# Designing a minibinder against an Lrp/AsnC ligand binding domain

A methionine lay at the center of this site, on a strand that the starting design, an 89-residue minibinder, met with both a helix and a strand of its own. The target was an Lrp/AsnC ligand binding domain-containing protein from Nitrososphaerota. All structures here were predicted, and every outcome was computed from their interfaces rather than measured.

Target sequence: MNKAFVLLNVKSGYEDSIKDALKKIRGVTISHAIYGKYDFMITMESSTQDELKIDIFALRKMTGVTSTLSMIVIE

Starting design: MTIKEELLEVIEEHRGIITVDEPNSVRIEEKGDRVYIFAKVNHEGLTEKEIFDKTISFGSDLLDVALKFGYPDVIIEAGKKKFPITNYQ

Predicted complex (target, then binder):
């Protein structure tokens, strides 16, 4: 199983819509709204590394996401 | 300075968690609006919390550079070593 840890920043006012959208994204196993430099902390799992990268890209495309930091565990 | 040169400076600043073998140990690729960093992560002698905190600090500094050059997304692939994944509350 391929895993990633992702931090998101979002535009002010998009927090609730992003929270809801994260529930619909394939591969998201845990999501938390957090305080500090980043707005959301997310864990993801997928069966292949290629699928994992596609799923991370889907996070990036959500309306209101301004930047992402992704850390992919390679096994 | 180029984006690659600035990213390498960040990697040097984080020597305590990043092992860089000159010149073959780090690969930096720009694809579209994303920056990929393929680097070996050293976690010997650190607790899981310390590794997590240092990895976040490392990634955050890389994203700051990437944003300066117009790249809103950074992806780090931790070569032979695993990033610890923890629940963050």
């Amino acid at each position: 199983m391929n895993k990633a840890f992702v931090l998101l920043n979002v535009k002010s006012g998009y927090e609730d819509s992003i929270k809801d959208a994260l529930k619909k994204i394939r591969g998201v196993t845990i999501s938390h709204a957090i305080y500090g430099k980043y707005d959301f902390m997310i864990t993801m799992e997928s069966s292949t590394q290629d699928e994992l990268k596609i799923d991370i890209f889907a996070l990036r495309k959500m309306t209101g996401v301004t930047s992402t930091l992704s850390m992919i565990v390679i096994e | 300075m180029t984006i690659k040169e600035e990213l390498l400076e960040v990697i040097e600043e984080h020597r305590g968690i990043i092992t860089v073998d000159e010149p073959n140990s780090v690969r930096i690729e720009e694809k579209g609006d994303r920056v990929y960093i393929f680097a070996k992560v050293n976690h010997e002698g650190l607790t899981e919390k310390e590794i997590f905190d240092k990895t976040i600090s490392f990634g955050s500094d890389l994203l700051d550079v990437a944003l300066k050059f117009g790249y809103p997304d950074v992806i780090i692939e931790a070569g032979k070593k695993k990033f610890p994944i923890t629940n963050y509350q």

That methionine was the target's Met71. The binder's third strand paired with the target's backbone from Thr68 to Ile72, while its second helix covered target Phe5, Leu7, Tyr38 and Met71. Target Lys37, Lys53 and Arg60 bordered the site with positive charge. Each mutant was made from the parent sequence, meaning the best design up to that point, and compared with it. All changes were in the binder.

## The helix face and the paired strand

The first mutant combined Gly59→Arg and Ser60→Asp in the second helix. Gly59 had grazed target Leu69, and Ser60 had hydrogen-bonded to target Lys37 and Tyr38 while resting against the tyrosine. Predicted association was strongly disfavored relative to the parent sequence, and no reliable pose emerged. Arginine may have been too large for the glycine's space, or aspartate costly to bury in place of a neutral hydroxyl. Neither change was kept.

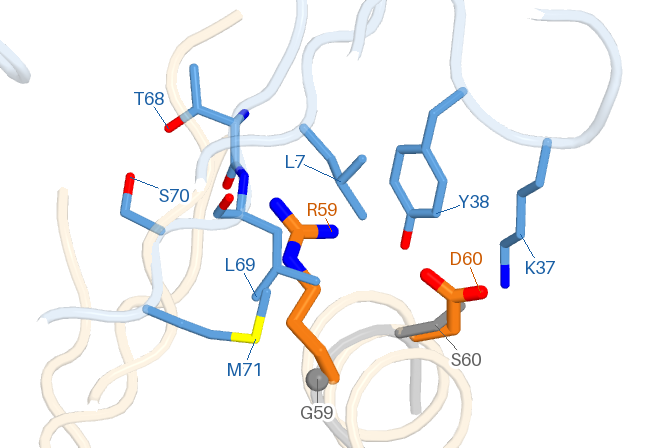
Gly59→Arg and Ser60→Asp laid onto the parent's pose near target Lys37, Tyr38 and Leu69, with old side chains gray, new ones orange and target residues blue. These views use one predicted model apiece and draw its polar contacts as dashes; the text counts only contacts that most of the models share.

Next came Arg27→Lys and Ile76→Val. Arg27 had no steady target contact, whereas Ile76 made backbone hydrogen bonds with target Ser70 and Ile72 and packed against Met71. With these changes, the model predicted tighter binding, and the mutant became the parent sequence. Val76 kept the same partners and Lys27 stayed off the target, so the contacts did not explain the gain. Valine preserved the branched shape that suits strands with slightly less bulk, but neither change could be credited alone.

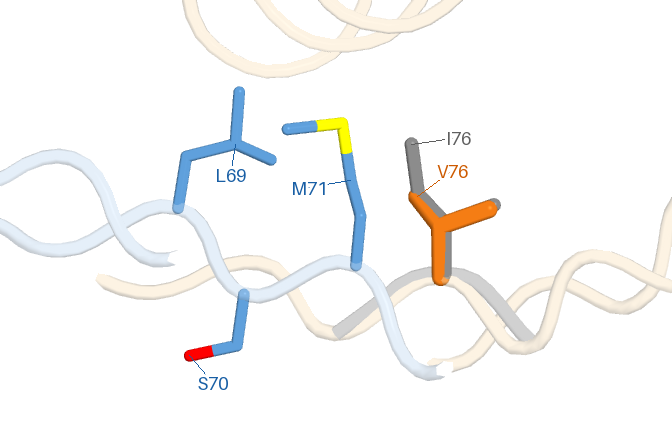
Ile76→Val beside target Leu69, Ser70 and Met71.

Asp73→Leu and Ile75→Glu altered the same strand. Asp73 had lain against target Arg60 in a salt bridge and hydrogen-bonded to Thr68, including its backbone. Ile75 had packed on target Phe57 and Ile72. With both in place, the binder was predicted to fall far short of the parent sequence. The model could not place it with confidence. Leucine could reproduce none of the aspartate's polar bonds, a plausible cause, though this mutant did not separate the two changes.

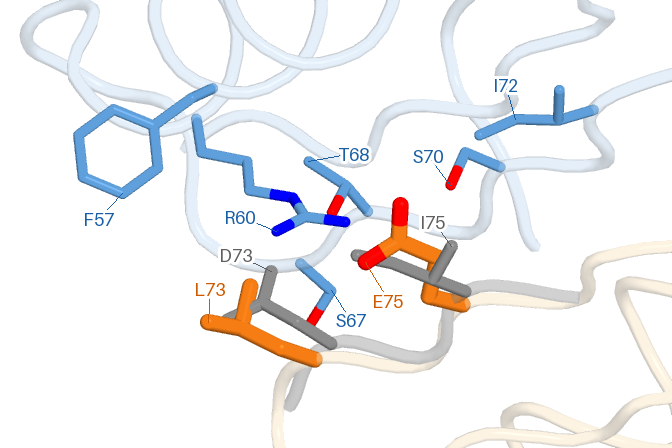
Asp73→Leu and Ile75→Glu among target Phe57, Arg60, Thr68 and Ile72.

The following mutant carried Ala78→Lys and Ile85→Val. Ala78 had paired through its backbone with target Ile72 and Ile74, and Ile85 had no steady target contact in this parent. The predicted effect was to reduce binding. Lys78 retained the backbone bonds and Val85 gained no partner, leaving the loss unexplained by contacts.

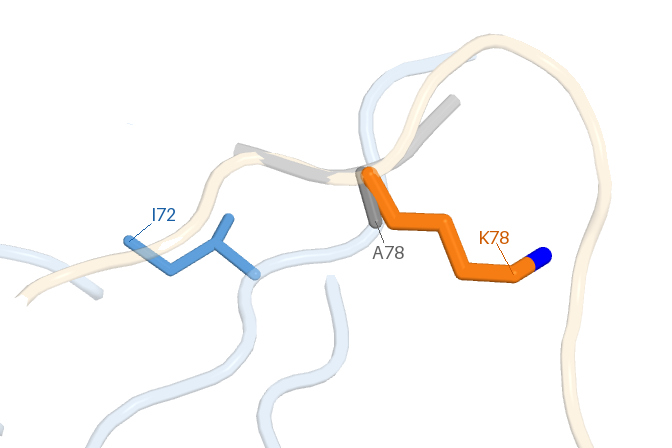
Ala78→Lys next to target Ile72.

Leu63→Arg was then paired with Asp73→Leu. Leu63 had rested on target Tyr38, and Asp73 still held Arg60 and Thr68. The computed association was much less favorable than that of the parent sequence, with no dependable pose. Both mutants containing Leu73 had now lost their pose, which cast suspicion on removing the aspartate. Arg63 could also have contributed, by replacing a hydrophobic contact with a positive charge near target Lys37.

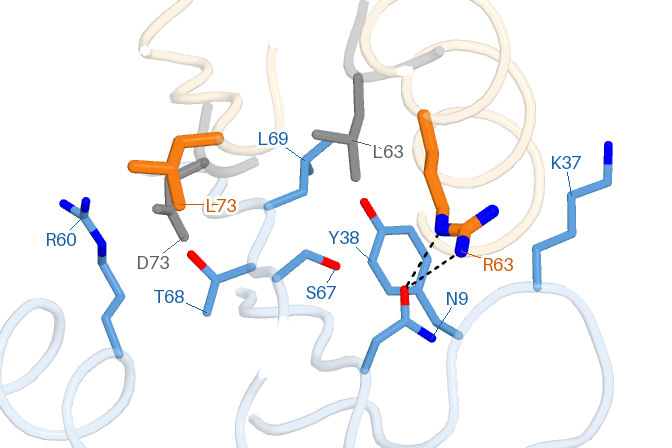
Leu63→Arg and Asp73→Leu with target Lys37, Tyr38, Arg60 and Thr68.

## The Lys37 rim and the Phe5 patch

Asp64→Glu came with Gly79→Phe. Asp64 had formed a salt bridge with target Lys37, and Gly79 had only brushed target Ile74. The model predicted essentially steady binding, so the parent sequence stayed. Glu64 scarcely reached Lys37, while Phe79 packed on Ile74. A lost charge pair and a new hydrophobic contact may have canceled, or both may have mattered little.

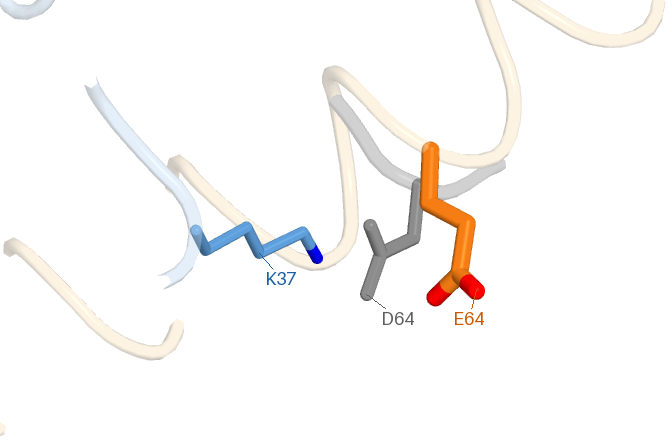
Asp64→Glu beside target Lys37.

Another mutant joined Arg34→His with Phe52→Leu. Arg34 had packed on target Phe57, close to the like charge of Arg60, and Phe52 had spanned target Phe5 and Met41. In the prediction, this binder underperformed the parent sequence. His34 still touched Phe57. Leu52 kept Phe5 but lost Met41, and the binder's Ile56 picked up Phe5. The smaller leucine may have covered this hydrophobic patch less well than an aromatic ring, although the histidine could have shared the blame.

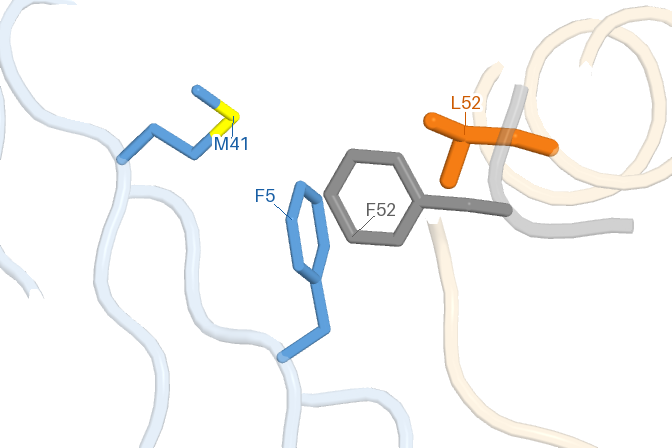
Phe52→Leu against target Phe5 and Met41.

## The strand pairing and the Arg60 flank

Arg34→Tyr and Val74→Gly were tested together. Arg34 had lain on target Phe57, while Val74 had made backbone hydrogen bonds with target Thr68 and Ser70 and packed on Leu69. The pair sharply reduced predicted binding. Gly74 kept the backbone bonds but lost Leu69, Tyr34 had no steady target contact, and the binder's Leu63 came off Tyr38. Backbone pairing alone was apparently not enough. Glycine probably left a gap and made the strand more flexible, though the loss at position 34 may also have counted.

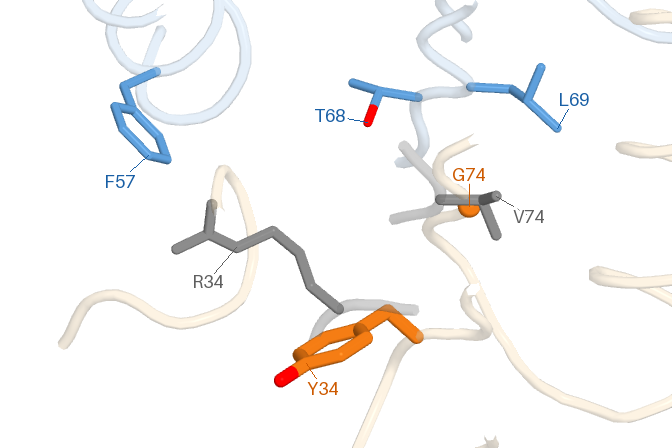
Val74→Gly and Arg34→Tyr with target Phe57, Thr68 and Leu69.

The next changes were Phe38→Tyr and Lys80→Gly. Phe38 had lightly touched target Ile74. Lys80 had packed on target Val73, bonded to the backbone of Ile74 and formed a salt bridge with the target's Glu75. Modelled association was heavily disfavored relative to the parent sequence, and no trustworthy pose was found. Glycine removed the side chain behind the packing and the salt bridge, and may have loosened the end of the strand pairing. The tyrosine's added hydroxyl could not be excluded as a cause.

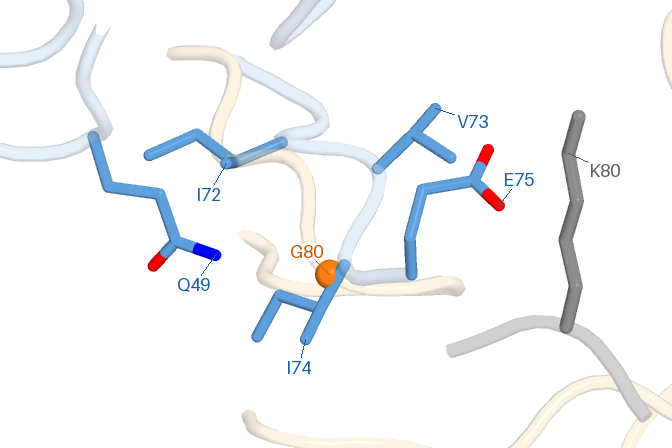
Lys80→Gly laid onto the parent's pose near target Val73, Ile74 and Glu75.

Ile75→Glu returned, this time with Lys4→Arg. Lys4 had no steady target contact, and Ile75 had packed on target Phe57 and Ile72. The model predicted tighter binding, and this mutant became the parent sequence. The binder's Glu75 formed salt bridges with target Lys53 and Arg60 and still packed on Ile72, while Arg4 stayed off the target. Elsewhere, binder Asp73 gave up its salt bridge to Arg60, Tyr88 replaced Phe52 against target Met41, and Ile56 gained Phe5.

Glutamate seemed well suited here, with a carbon stem to lie on the isoleucine and an acidic tip between two basic residues, although its effect was not isolated from that of Arg4. The result also pointed to Leu73 as the likelier problem in the earlier mutant containing Glu75.

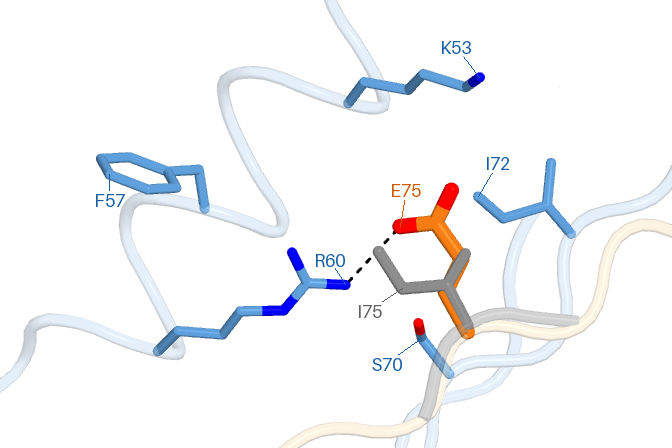
Ile75→Glu among target Lys53, Phe57, Arg60 and Ile72.

Arg34→Lys followed, together with Lys82→Ala. Arg34 now packed against target Arg60 despite their shared charge, and Lys82 had no steady target contact. This binder was expected to bind less well than the parent sequence. Lys34 remained near Arg60 but no longer packed on it, and Ala82 made no steady contact. Arginine's flat end can stack on another arginine, so lysine may have kept the repulsion without that compensation. Histidine, tyrosine and lysine at position 34 had all appeared in weaker mutants, though always with a second change.

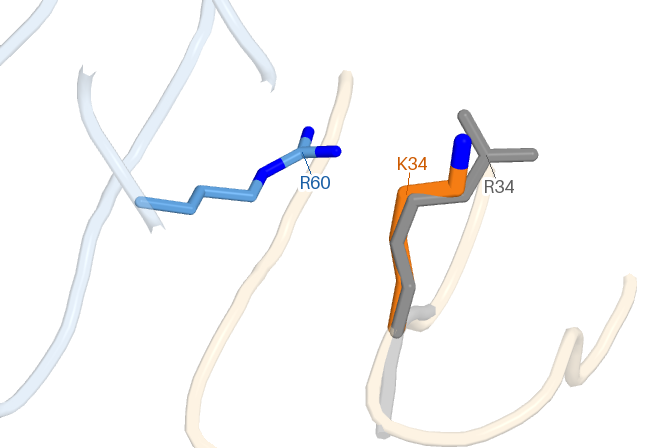
Arg34→Lys beside target Arg60.

## The Met71 surface and the surrounding loops

His14→Tyr and His43→Phe replaced residues in the first helix and a loop, neither in steady contact with the target. Their predicted effect was to weaken binding. Tyr14 stayed off the target, while Phe43 packed on target Met71 and Val73, and the pose shifted. Binder Ile51 and Thr55 took over target Phe5 from Phe52 and Ile56, Phe52 moved to Met41, and Phe38 lost Ile74. The new hydrophobic contact may have come at the expense of the existing fit.

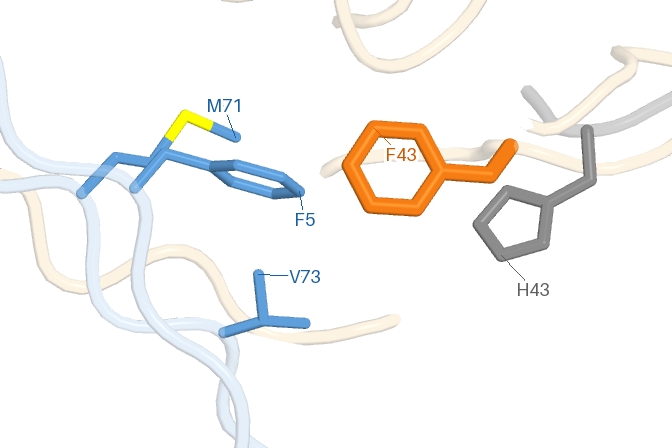
His43→Phe near target Phe5, Met71 and Val73, with the parent binder laid onto the mutant's pose.

Ser25→Ala and Pro84→Tyr changed loop residues that likewise had no steady target contact. Predicted association was far less favorable than for the parent sequence, and the pose became uncertain. No direct contact accounted for this. Proline restricts the backbone, so Pro84 may have shaped the loop whose Phe83, Ile85 and Tyr88 lay on the target.

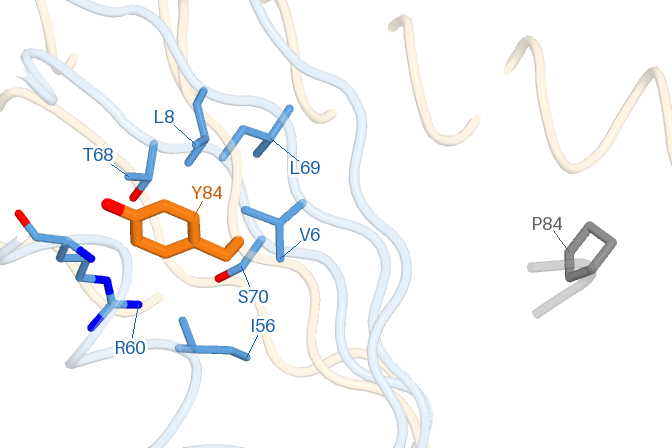
Pro84→Tyr laid onto the parent's pose, with target residues including Arg60, Thr68, Leu69 and Ser70.

Pro84→Tyr was next combined with Glu48→Asp in the second helix, again with neither original residue steadily touching the target. The model predicted much looser binding. The new side chains also stayed off the target, but other contacts moved. Binder Phe38 lost target Ile74, Ile56 lost Phe5 and Arg34 drew away from Arg60, while Phe52 gained Met71 and the binder's Glu75 gained Ser70. This suggested an indirect effect through the binder's shape.

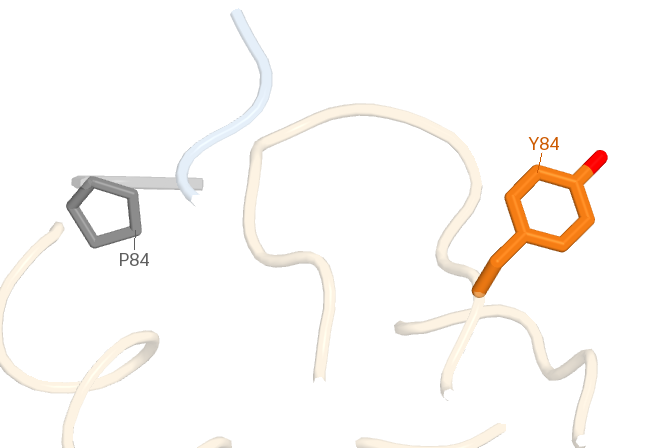
Pro84→Tyr with the parent binder laid onto the mutant's pose and no target residue close enough to draw.

Thr55→Ile was also tried with Pro84→Tyr. Thr55 had packed on target Met71, while Pro84 had no steady partner on the target. The binder was predicted to trail the parent sequence badly, and it had no convincing pose. Large losses with three different companions made Pro84→Tyr the likely common cause, so little could be concluded about isoleucine at position 55.

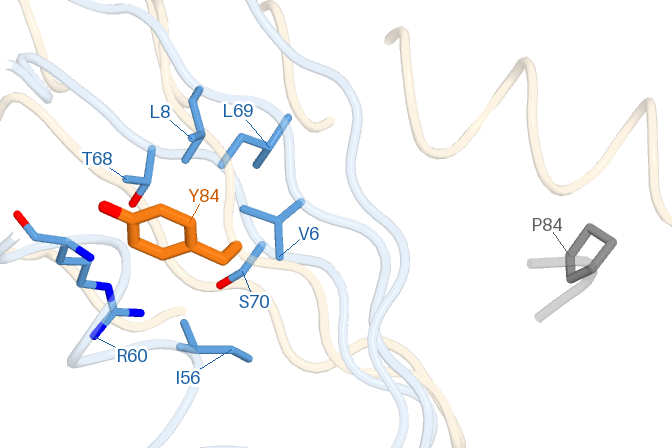
Pro84→Tyr laid onto the parent's pose, with target Arg60, Thr68 and Leu69 among the residues drawn.

His14→Tyr was paired with Val20→Thr, at positions lacking steady target contact. The pair lowered predicted binding relative to the parent sequence. Neither new residue engaged the target, so the contacts offered no explanation. Tyr14 had now appeared in two weaker mutants and may have disturbed the binder's own packing.

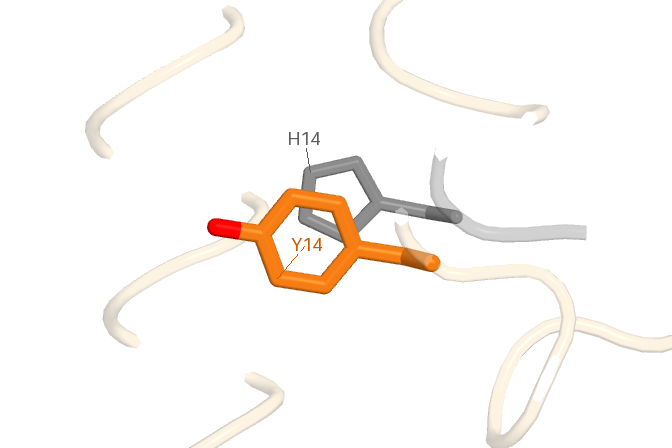
His14→Tyr, with no target residue close enough to draw.

## What the target favored

The best design carried Lys4→Arg, Arg27→Lys, Ile75→Glu and Ile76→Val. It was predicted to bind far better than the starting design, with a confidently modelled interface.

Final design: MTIREELLEVIEEHRGIITVDEPNSVKIEEKGDRVYIFAKVNHEGLTEKEIFDKTISFGSDLLDVALKFGYPDVEVEAGKKKFPITNYQ

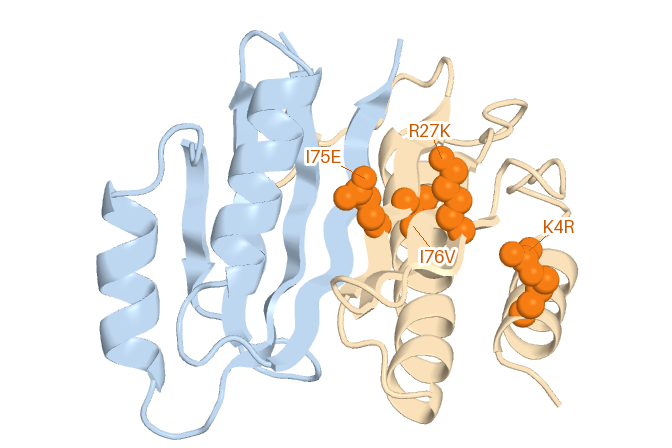
The whole final complex, with the target pale blue, the binder pale orange and the side chains that differ from the start as orange spheres.

The predictions favored a binder strand paired with the target's backbone from Thr68 to Ile74, with valines at binder positions 74 and 76 against target Leu69 and Met71. They favored acidic side chains in between: binder Asp73 bonding to Thr68, Glu75 bridging Lys53 and Arg60, and Glu77 meeting Gln49 and Lys53. On the helix, the best design used hydrophobic Phe52, Ile56 and Leu63 to cover target Phe5, Leu7 and Tyr38, with small residues at positions 59 and 60.

Since the changes came in pairs, the cautions remained inferences. The predictions argued against bulk or charge at binder positions 59, 60 and 63, leucine at 73, and glycine at 74 or 80. They also favored retaining Arg34 and, most consistently, Pro84, which appeared to support the interface without steadily touching the target.